Researcher: The target is N-alpha-acetyltransferase 38, a NatC auxiliary subunit from Saccharomycetaceae: MDILKLSDFIGNTLIVSLTEDRILVGSLVAVDAQMNLLLDHVEERMGSSSRMMGLVSVPRRSVKTIMIDKPVLQELTANKVELMANIV

The starting minibinder has 92 residues: SPLPVEDAPGGLVRLVLPPPPDPDGEPGYFYWVDFPEKSTRAERRRAVREYLENADGFSDRMLELYVAKAREVGYEEARYLERELRAILAAR

Computed backbone of the complex, before any changes:
Amino acid sequence: MDILKLSDFIGNTLIVSLTEDRILVGSLVAVDAQMNLLLDHVEERMGSSSRMMGLVSVPRRSVKTIMIDKPVLQELTANKVELMANIV
Amino acid sequence: SPLPVEDAPGGLVRLVLPPPPDPDGEPGYFYWVDFPEKSTRAERRRAVREYLENADGFSDRMLELYVAKAREVGYEEARYLERELRAILAAR
């Protein structure tokens, strides 16, 4: 069952595709209620080219998809399940 | 609220996002580049303006989160940029 919200991914690397052939790979630093993203240590990939961009703000409207490594999702899910089990 | 997830190729998972709230126009994105430590003030101001001219959807809240994070990790660029960013956002 899905139990994670976007803010639970803070500190983890996201792969964000934009509305063109642009992909941003960076660590999630912040997210607001409208799902605008602040990413750190960003590599921008476009076709076979790439460049480093440092700290990047991405408006929600620019985001096509967000992907993450499956093992990272599984670890975050397991950690949250354990945390929830300790709340009474 | 929790996000649905879908398997994706290459050992990845896609997060399923709700639709964006505003259908008007295609927004850009807002980004920074590292500045050389010895760059001039004029060079830094020009670089900031150039990037901010392409920034859509950037909010005062996201600016505050950026500044707080930049100060936490020691990004010197935050000191040079905050005044310019606030002025540009206020003019929108």

Where does it sit?

Modeller: Binder strand 2 pairs with target Ile66 and Ile68, and strand 3 with target Leu55 and Ser57. Helix 2 lies against target Asp32, Leu38 and Leu55. These structures and all binding effects are predictions, not measurements, and may be mistaken.

Researcher: What do proline 2 to tyrosine and proline 20 to alanine do?

Modeller: Predicted binding is much stronger. In the binder's opening loop, Pro2 touches only target Ile3, whereas tyrosine spreads across Asp2, Ile3, Leu4 and Lys5. Binder Ala20 loosens contact with target Arg60 and Arg61. The broad ring may supply the gain, though neither edit appears alone. This mutant becomes the parent sequence.

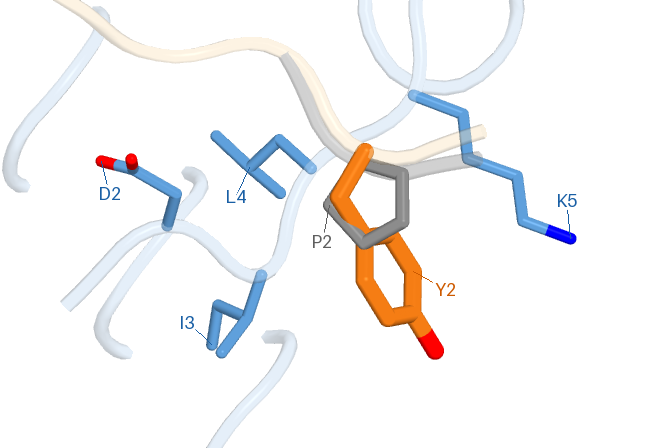
Proline 2 to tyrosine beside target Asp2, Ile3, Leu4 and Lys5, with the old side chain gray, the new one orange and target residues blue. In every panel, a dashed line is a polar contact in that particular model; some don't hold up in repeat predictions, and the text doesn't count them.

Researcher: Valine 13 to aspartate, with tyrosine 31 to leucine?

Modeller: Predicted affinity is lower. Binder Asp13 keeps its backbone bond to target Ile68 and adds a salt bridge to Lys70, but placing charge against Leu73 may cost more. Binder position 31 only grazes the target either way. The parent sequence stays.

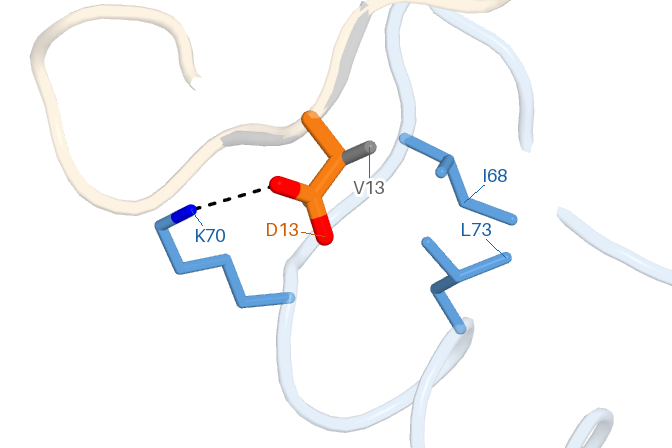
Valine 13 to aspartate, with target Ile68, Lys70 and Leu73.

Researcher: Serine 1 to alanine, alanine 20 to glutamate, tryptophan 32 to isoleucine and phenylalanine 58 to lysine?

Modeller: The calculation strongly disfavors them and finds no reliable placement for the binder. Of the replaced residues, only Phe58 packs firmly, against target Asn36, Ser57 and Pro59. Trading that ring for a charge is one possible cause.

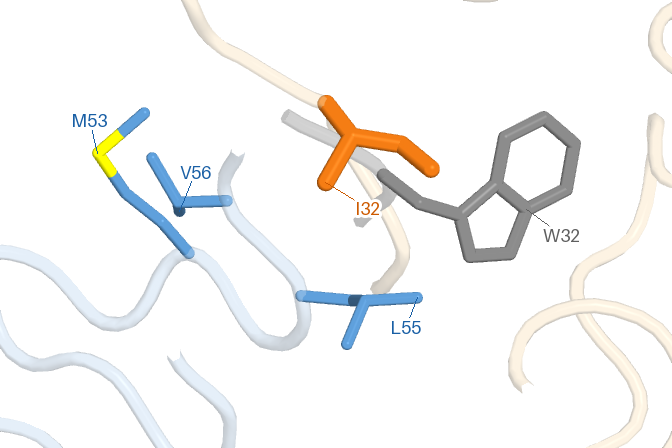
Tryptophan 32 to isoleucine, with target Met53, Leu55 and Val56.

Researcher: Valine 13 to tyrosine and phenylalanine 35 to methionine?

Modeller: They are expected to hurt. Binder Tyr13 adds a hydrogen bond to target Gln74, and binder Met35 reaches target Met52. However, binder Tyr51 loses its bond to target Ser57, and binder Met62 leaves target Val31. These distant losses may outweigh the gains.

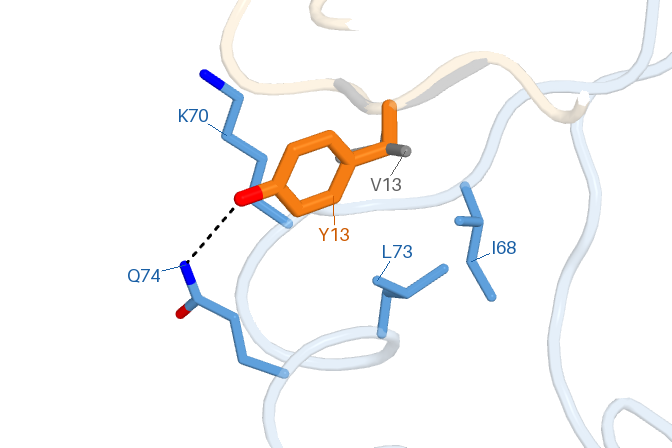
Valine 13 to tyrosine, with target Ile68, Lys70, Leu73 and Gln74.

Researcher: Valine 13 to aspartate, proline 18 to alanine, proline 19 to glycine and phenylalanine 35 to histidine?

Modeller: Predicted binding is far weaker, and the binder's position becomes uncertain. Its Pro18 normally rests on target Met35, with a backbone bond to Arg60. Removing consecutive prolines may leave that loop too flexible.

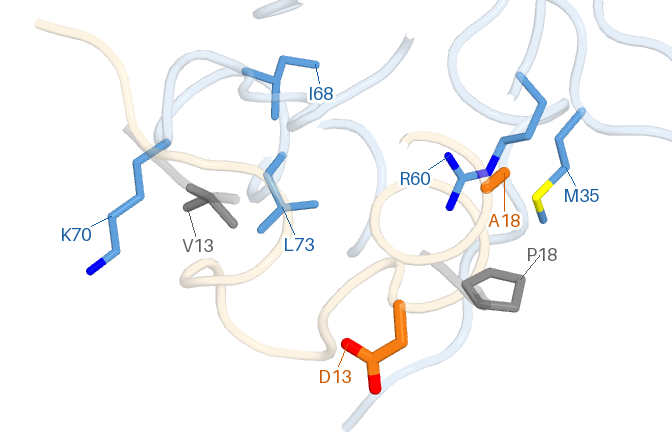
Valine 13 to aspartate and proline 18 to alanine, overlaid on the parent pose, with target Met35, Arg60, Ile68, Lys70 and Leu73.

Researcher: Leucine 12 to phenylalanine, leucine 15 to methionine, methionine 62 to phenylalanine and leucine 65 to phenylalanine?

Modeller: This is predicted to destabilize the complex greatly. Both strand 2 replacements keep their contacts, but in helix 2, Phe62 loses target Ala30, Val31 and Leu38, and Phe65 moves from target Leu38 to Ala30. Rigid rings may fit this patch less well than flexible chains.

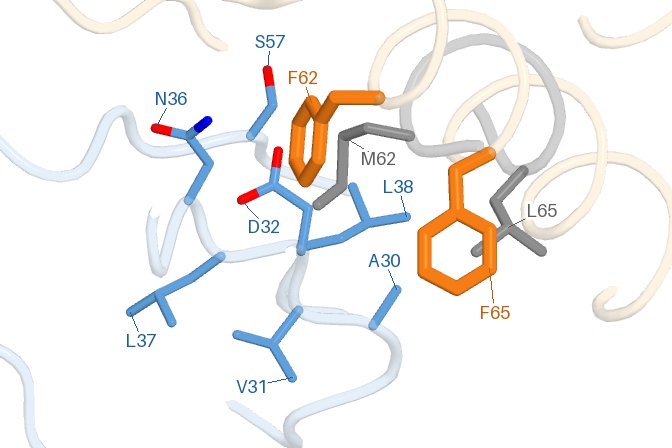
Methionine 62 and leucine 65 to phenylalanine, with target Ala30 to Asp32 and Asn36 to Leu38.

Researcher: Leucine 3 to serine and tyrosine 66 to tryptophan?

Modeller: Predicted affinity is much lower. Binder Ser3 gives up the backbone bond to target Leu4 and packing on Leu6. Binder Trp66 keeps target Leu38 but loses Leu55. Both sacrifice hydrophobic contact, so either could be responsible.

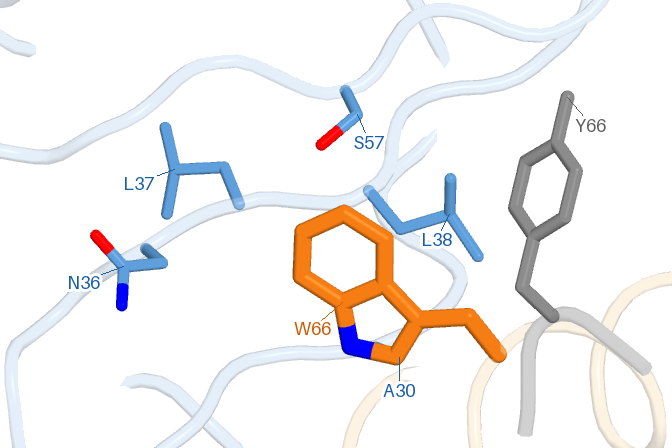
Tyrosine 66 to tryptophan, the old binder overlaid on the new pose, with target Ala30, Asn36, Leu37, Leu38 and Ser57.

Researcher: Proline 18 to serine and phenylalanine 35 to histidine?

Modeller: The pair is expected to hurt considerably. Binder Ser18 retains the backbone bond to target Arg60 but no longer covers target Met35, and binder His35 makes only glancing contact. Proline's nonpolar ring and stiffness may both matter.

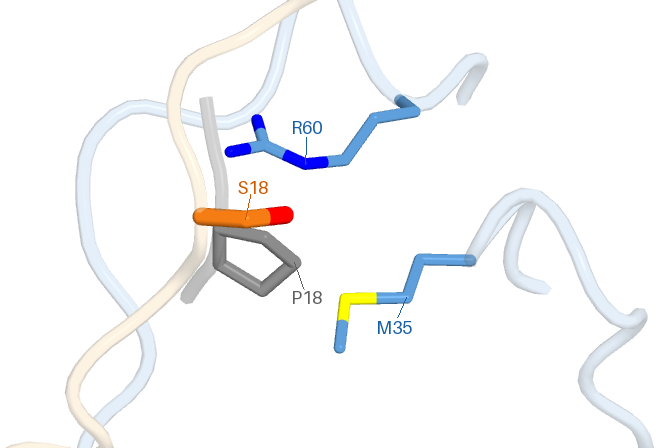
Proline 18 to serine, with target Met35 and Arg60.

Researcher: Alanine 20 to aspartate, glycine 28 to asparagine, tryptophan 32 to serine and leucine 65 to glycine?

Modeller: They are heavily disfavored by the calculation, and the binder shifts. Its Asp20 touches target Arg61, Asn28 keeps the bond to target Ser62, and Ser32 remains peripheral. Binder Gly65 loses target Leu38 and may also weaken helix 2.

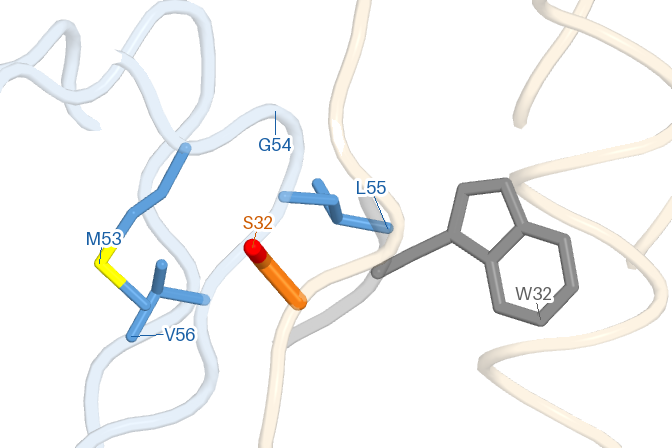
Tryptophan 32 to serine, with target Met53 to Val56.

Researcher: Phenylalanine 30 to tyrosine, tryptophan 32 to leucine, valine 33 to serine and glycine 57 to leucine?

Modeller: This set is predicted to stabilize the complex. Binder Tyr30 and Leu32 form backbone bonds with target Ser57 and Leu55, where the parent sequence makes only light contact. Binder Leu57, in helix 1, packs against target Pro59 and Arg61 and bonds to Asn36 through its backbone; binder Ser33 just brushes target Gly54. Firmer strand pairing and added packing plausibly contribute. All four edits join the parent sequence.

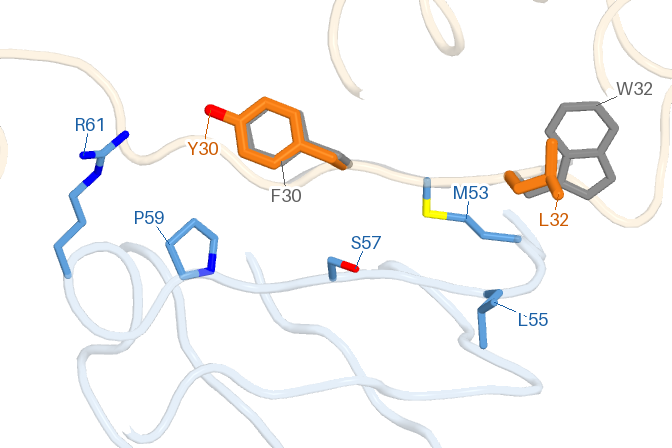
Phenylalanine 30 to tyrosine and tryptophan 32 to leucine, with target Met53, Leu55, Ser57, Pro59 and Arg61.

Researcher: Tyrosine 29 to glutamine and phenylalanine 58 to tyrosine?

Modeller: Predicted binding weakens sharply. Binder Gln29 still bonds to target Glu44, but loses the bond to Arg22 and packing on Met53 and Val56. Binder Tyr58 keeps the same partners, making the missing ring in the loop at 29 the likelier cause.

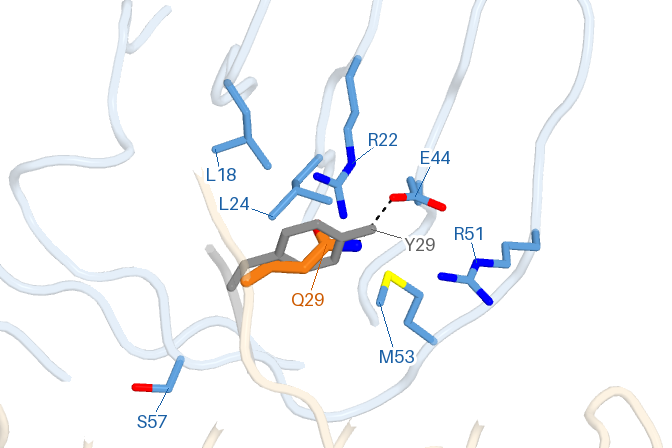
Tyrosine 29 to glutamine, with target Leu18, Arg22, Leu24, Glu44 and Met53.

Researcher: Leucine 3 to asparagine, leucine 12 to lysine, tyrosine 29 to phenylalanine and methionine 62 to glutamine?

Modeller: The mutant is disfavored by the calculation. Binder Phe29 keeps hydrophobic packing but lacks the hydroxyl for target Arg22 and Glu44. Binder Asn3 and Gln62 shed nonpolar contacts. A salt bridge from binder Lys12 to target Asp69 apparently cannot compensate.

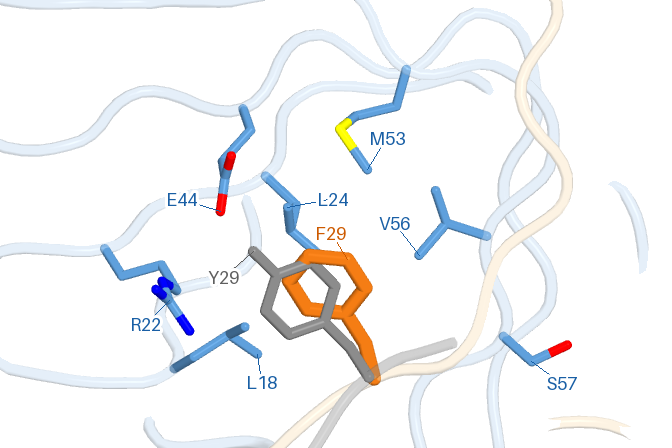
Tyrosine 29 to phenylalanine, with target Leu18, Arg22, Leu24, Glu44, Met53 and Val56.

Researcher: Leucine 15 to glutamine, leucine 32 to alanine, aspartate 34 to asparagine and asparagine 54 to arginine?

Modeller: Predicted affinity falls steeply. Binder Gln15 keeps its strand pairing but stops packing on target Phe9 and Ile66, probably being too polar for them. Binder Ala32 loses the backbone bond to target Leu55. Binder Asn34 removes a like-charge pairing with target Asp40, while binder Arg54 finds no steady partner.

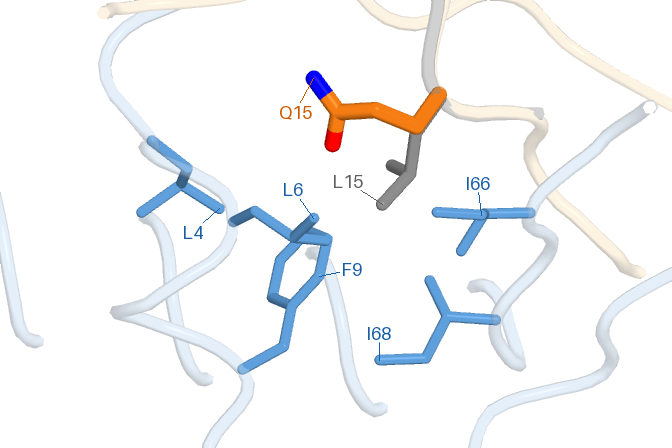
Leucine 15 to glutamine, with target Leu6, Phe9, Ile66 and Ile68.

Researcher: Alanine 8 to leucine, tyrosine 31 to phenylalanine, leucine 32 to glutamate and tyrosine 66 to leucine?

Modeller: These are expected to hurt badly. Binder Leu66 cannot replace tyrosine's hydrogen bonds to the backbone of target Leu55 and Ser57. Binder Phe31 now pairs with target Ser57, and binder Glu32 swaps strand pairing for a salt bridge to target Arg51, suggesting strand 3 slips. Binder Leu8 still touches target Met67.

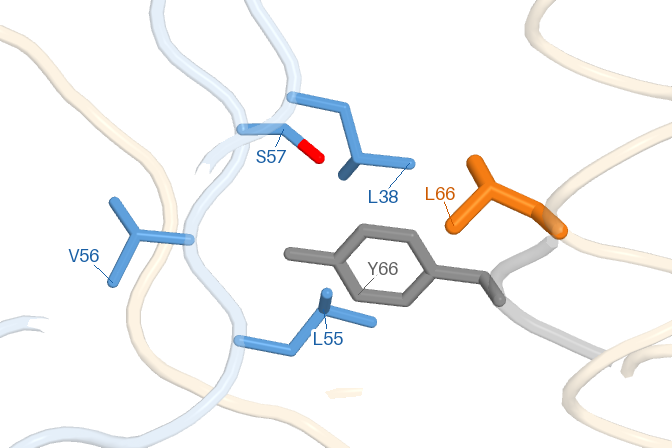
Tyrosine 66 to leucine, with target Leu38, Leu55, Val56 and Ser57.

Researcher: Leucine 32 to glutamate and methionine 62 to serine?

Modeller: A large destabilization of the complex is predicted, with a shifted pose. Binder Glu32 again loses the bond to target Leu55. Binder Ser62 loses methionine's whole patch, including target Val31, Leu37 and Leu38, probably because it is too short.

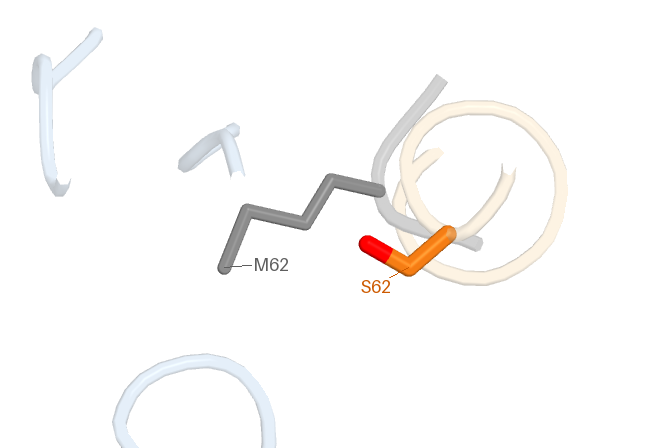
Methionine 62 to serine, the old binder overlaid on the new pose, with no target residue near enough to draw.

Researcher: Alanine 20 to methionine and methionine 62 to phenylalanine?

Modeller: Predicted binding is weaker. Binder Met20 adds contact with target Arg61, but binder Phe62 again misses target Ala30 and Val31, and binder Leu65 leaves target Leu38. Shape seems to matter here as well as hydrophobicity.

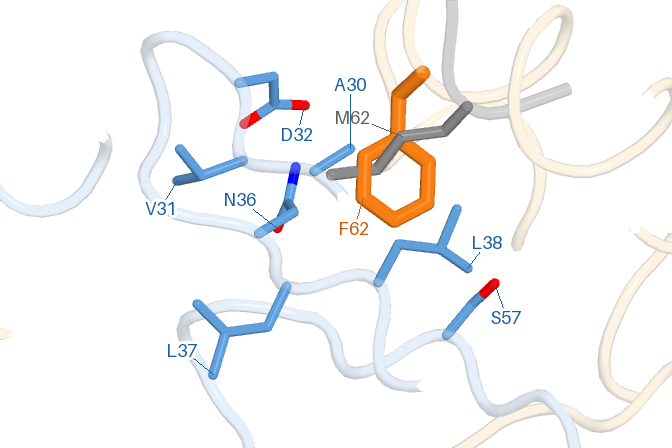
Methionine 62 to phenylalanine, with target Ala30 to Asp32, Asn36 to Leu38, and Ser57.

Researcher: Leucine 12 to alanine, leucine 15 to phenylalanine, tyrosine 30 to arginine and lysine 69 to tyrosine?

Modeller: The calculation strongly disfavors this mutant. Binder Phe15 reaches additional hydrophobic residues, but binder Ala12 loses target Ile15 and Met67, and binder Arg30 loses pairing with target Ser57. Binder Tyr69 turns the salt bridge with target Asp40 into a hydrogen bond. The losses presumably dominate.

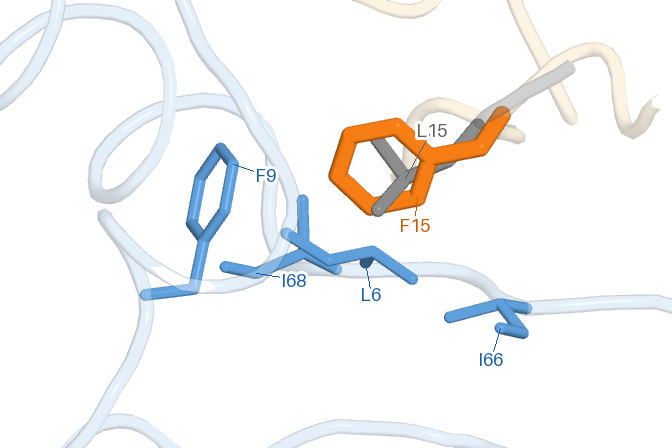
Leucine 15 to phenylalanine, with target Leu6, Phe9, Ile66 and Ile68.

Researcher: Valine 13 to methionine, tyrosine 31 to glutamate, phenylalanine 35 to leucine and lysine 69 to glutamate?

Modeller: Predicted affinity is far lower. Binder Glu69 replaces attraction to target Asp40 with likely repulsion, and binder Leu35 loses target Met52 and Met53. Binder Glu31 gains a salt bridge to target Arg51 but drops Val56, while binder Met13 keeps valine's contacts.

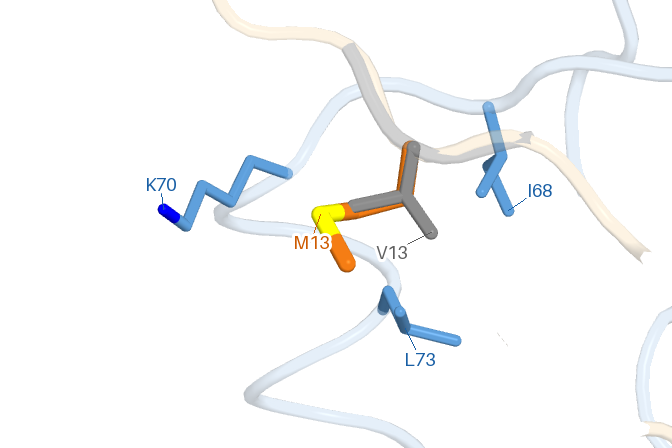
Valine 13 to methionine, with target Ile68, Lys70 and Leu73.

Researcher: Aspartate 34 to asparagine and methionine 62 to glutamate?

Modeller: They are expected to hurt greatly. Binder Glu62 makes no lasting contact, and nearby Leu57 and Phe58 lose target Asn36. A carboxylate probably suits neither the nonpolar patch nor target Asp32. Neutralizing binder Asp34 does not rescue the mutant.

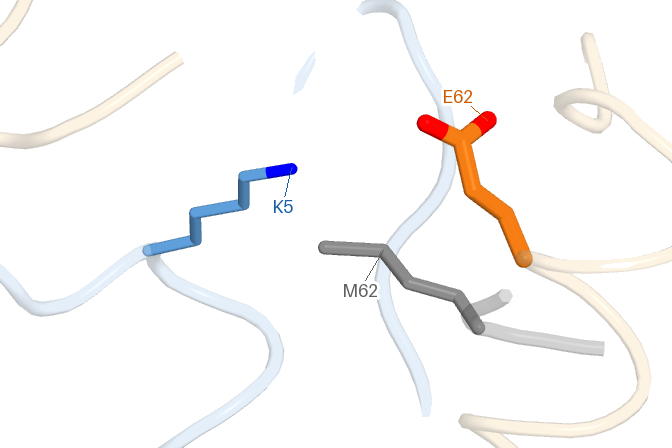
Methionine 62 to glutamate, the old binder overlaid on the new pose, with target Lys5.

Researcher: Which design comes out best?

Modeller: The one carrying Tyr2, Ala20, Tyr30, Leu32, Ser33 and Leu57, with much stronger predicted binding than the start: SYLPVEDAPGGLVRLVLPPAPDPDGEPGYYYLSDFPEKSTRAERRRAVREYLENADLFSDRMLELYVAKAREVGYEEARYLERELRAILAAR

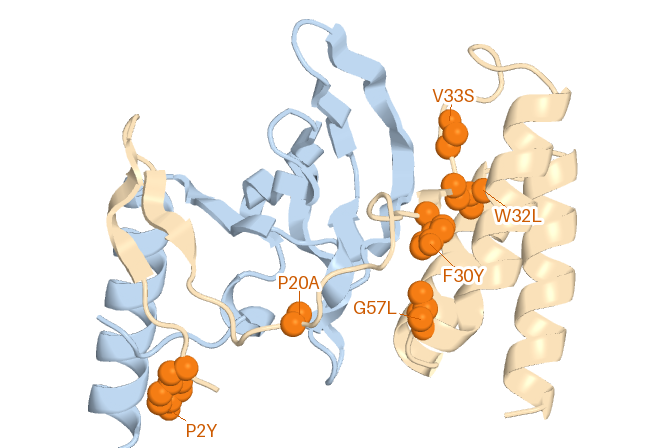
The final complex, target pale blue and binder pale orange, with changed side chains as orange spheres.

Researcher: What does this target want from a binder?

Modeller: The predictions favor backbone pairing along both target strands, through binder Val13 and Leu15, and Tyr30 and Leu32. They favor nonpolar side chains at binder positions 3, 12, 15, 57, 58 and 65, proline at 18, and flexible methionine at 62 against the target's Val31 and Leu38 patch. Binder Tyr2 offers broad packing, Tyr29 and Tyr66 combine packing with hydrogen bonds, and Lys69 complements target Asp40.

They disfavor mutants that put polar residues on hydrophobic patches, larger rings in helix 2, or new salt bridges in place of packing and strand pairing. Since every mutant combines edits, these single-position preferences remain inferences.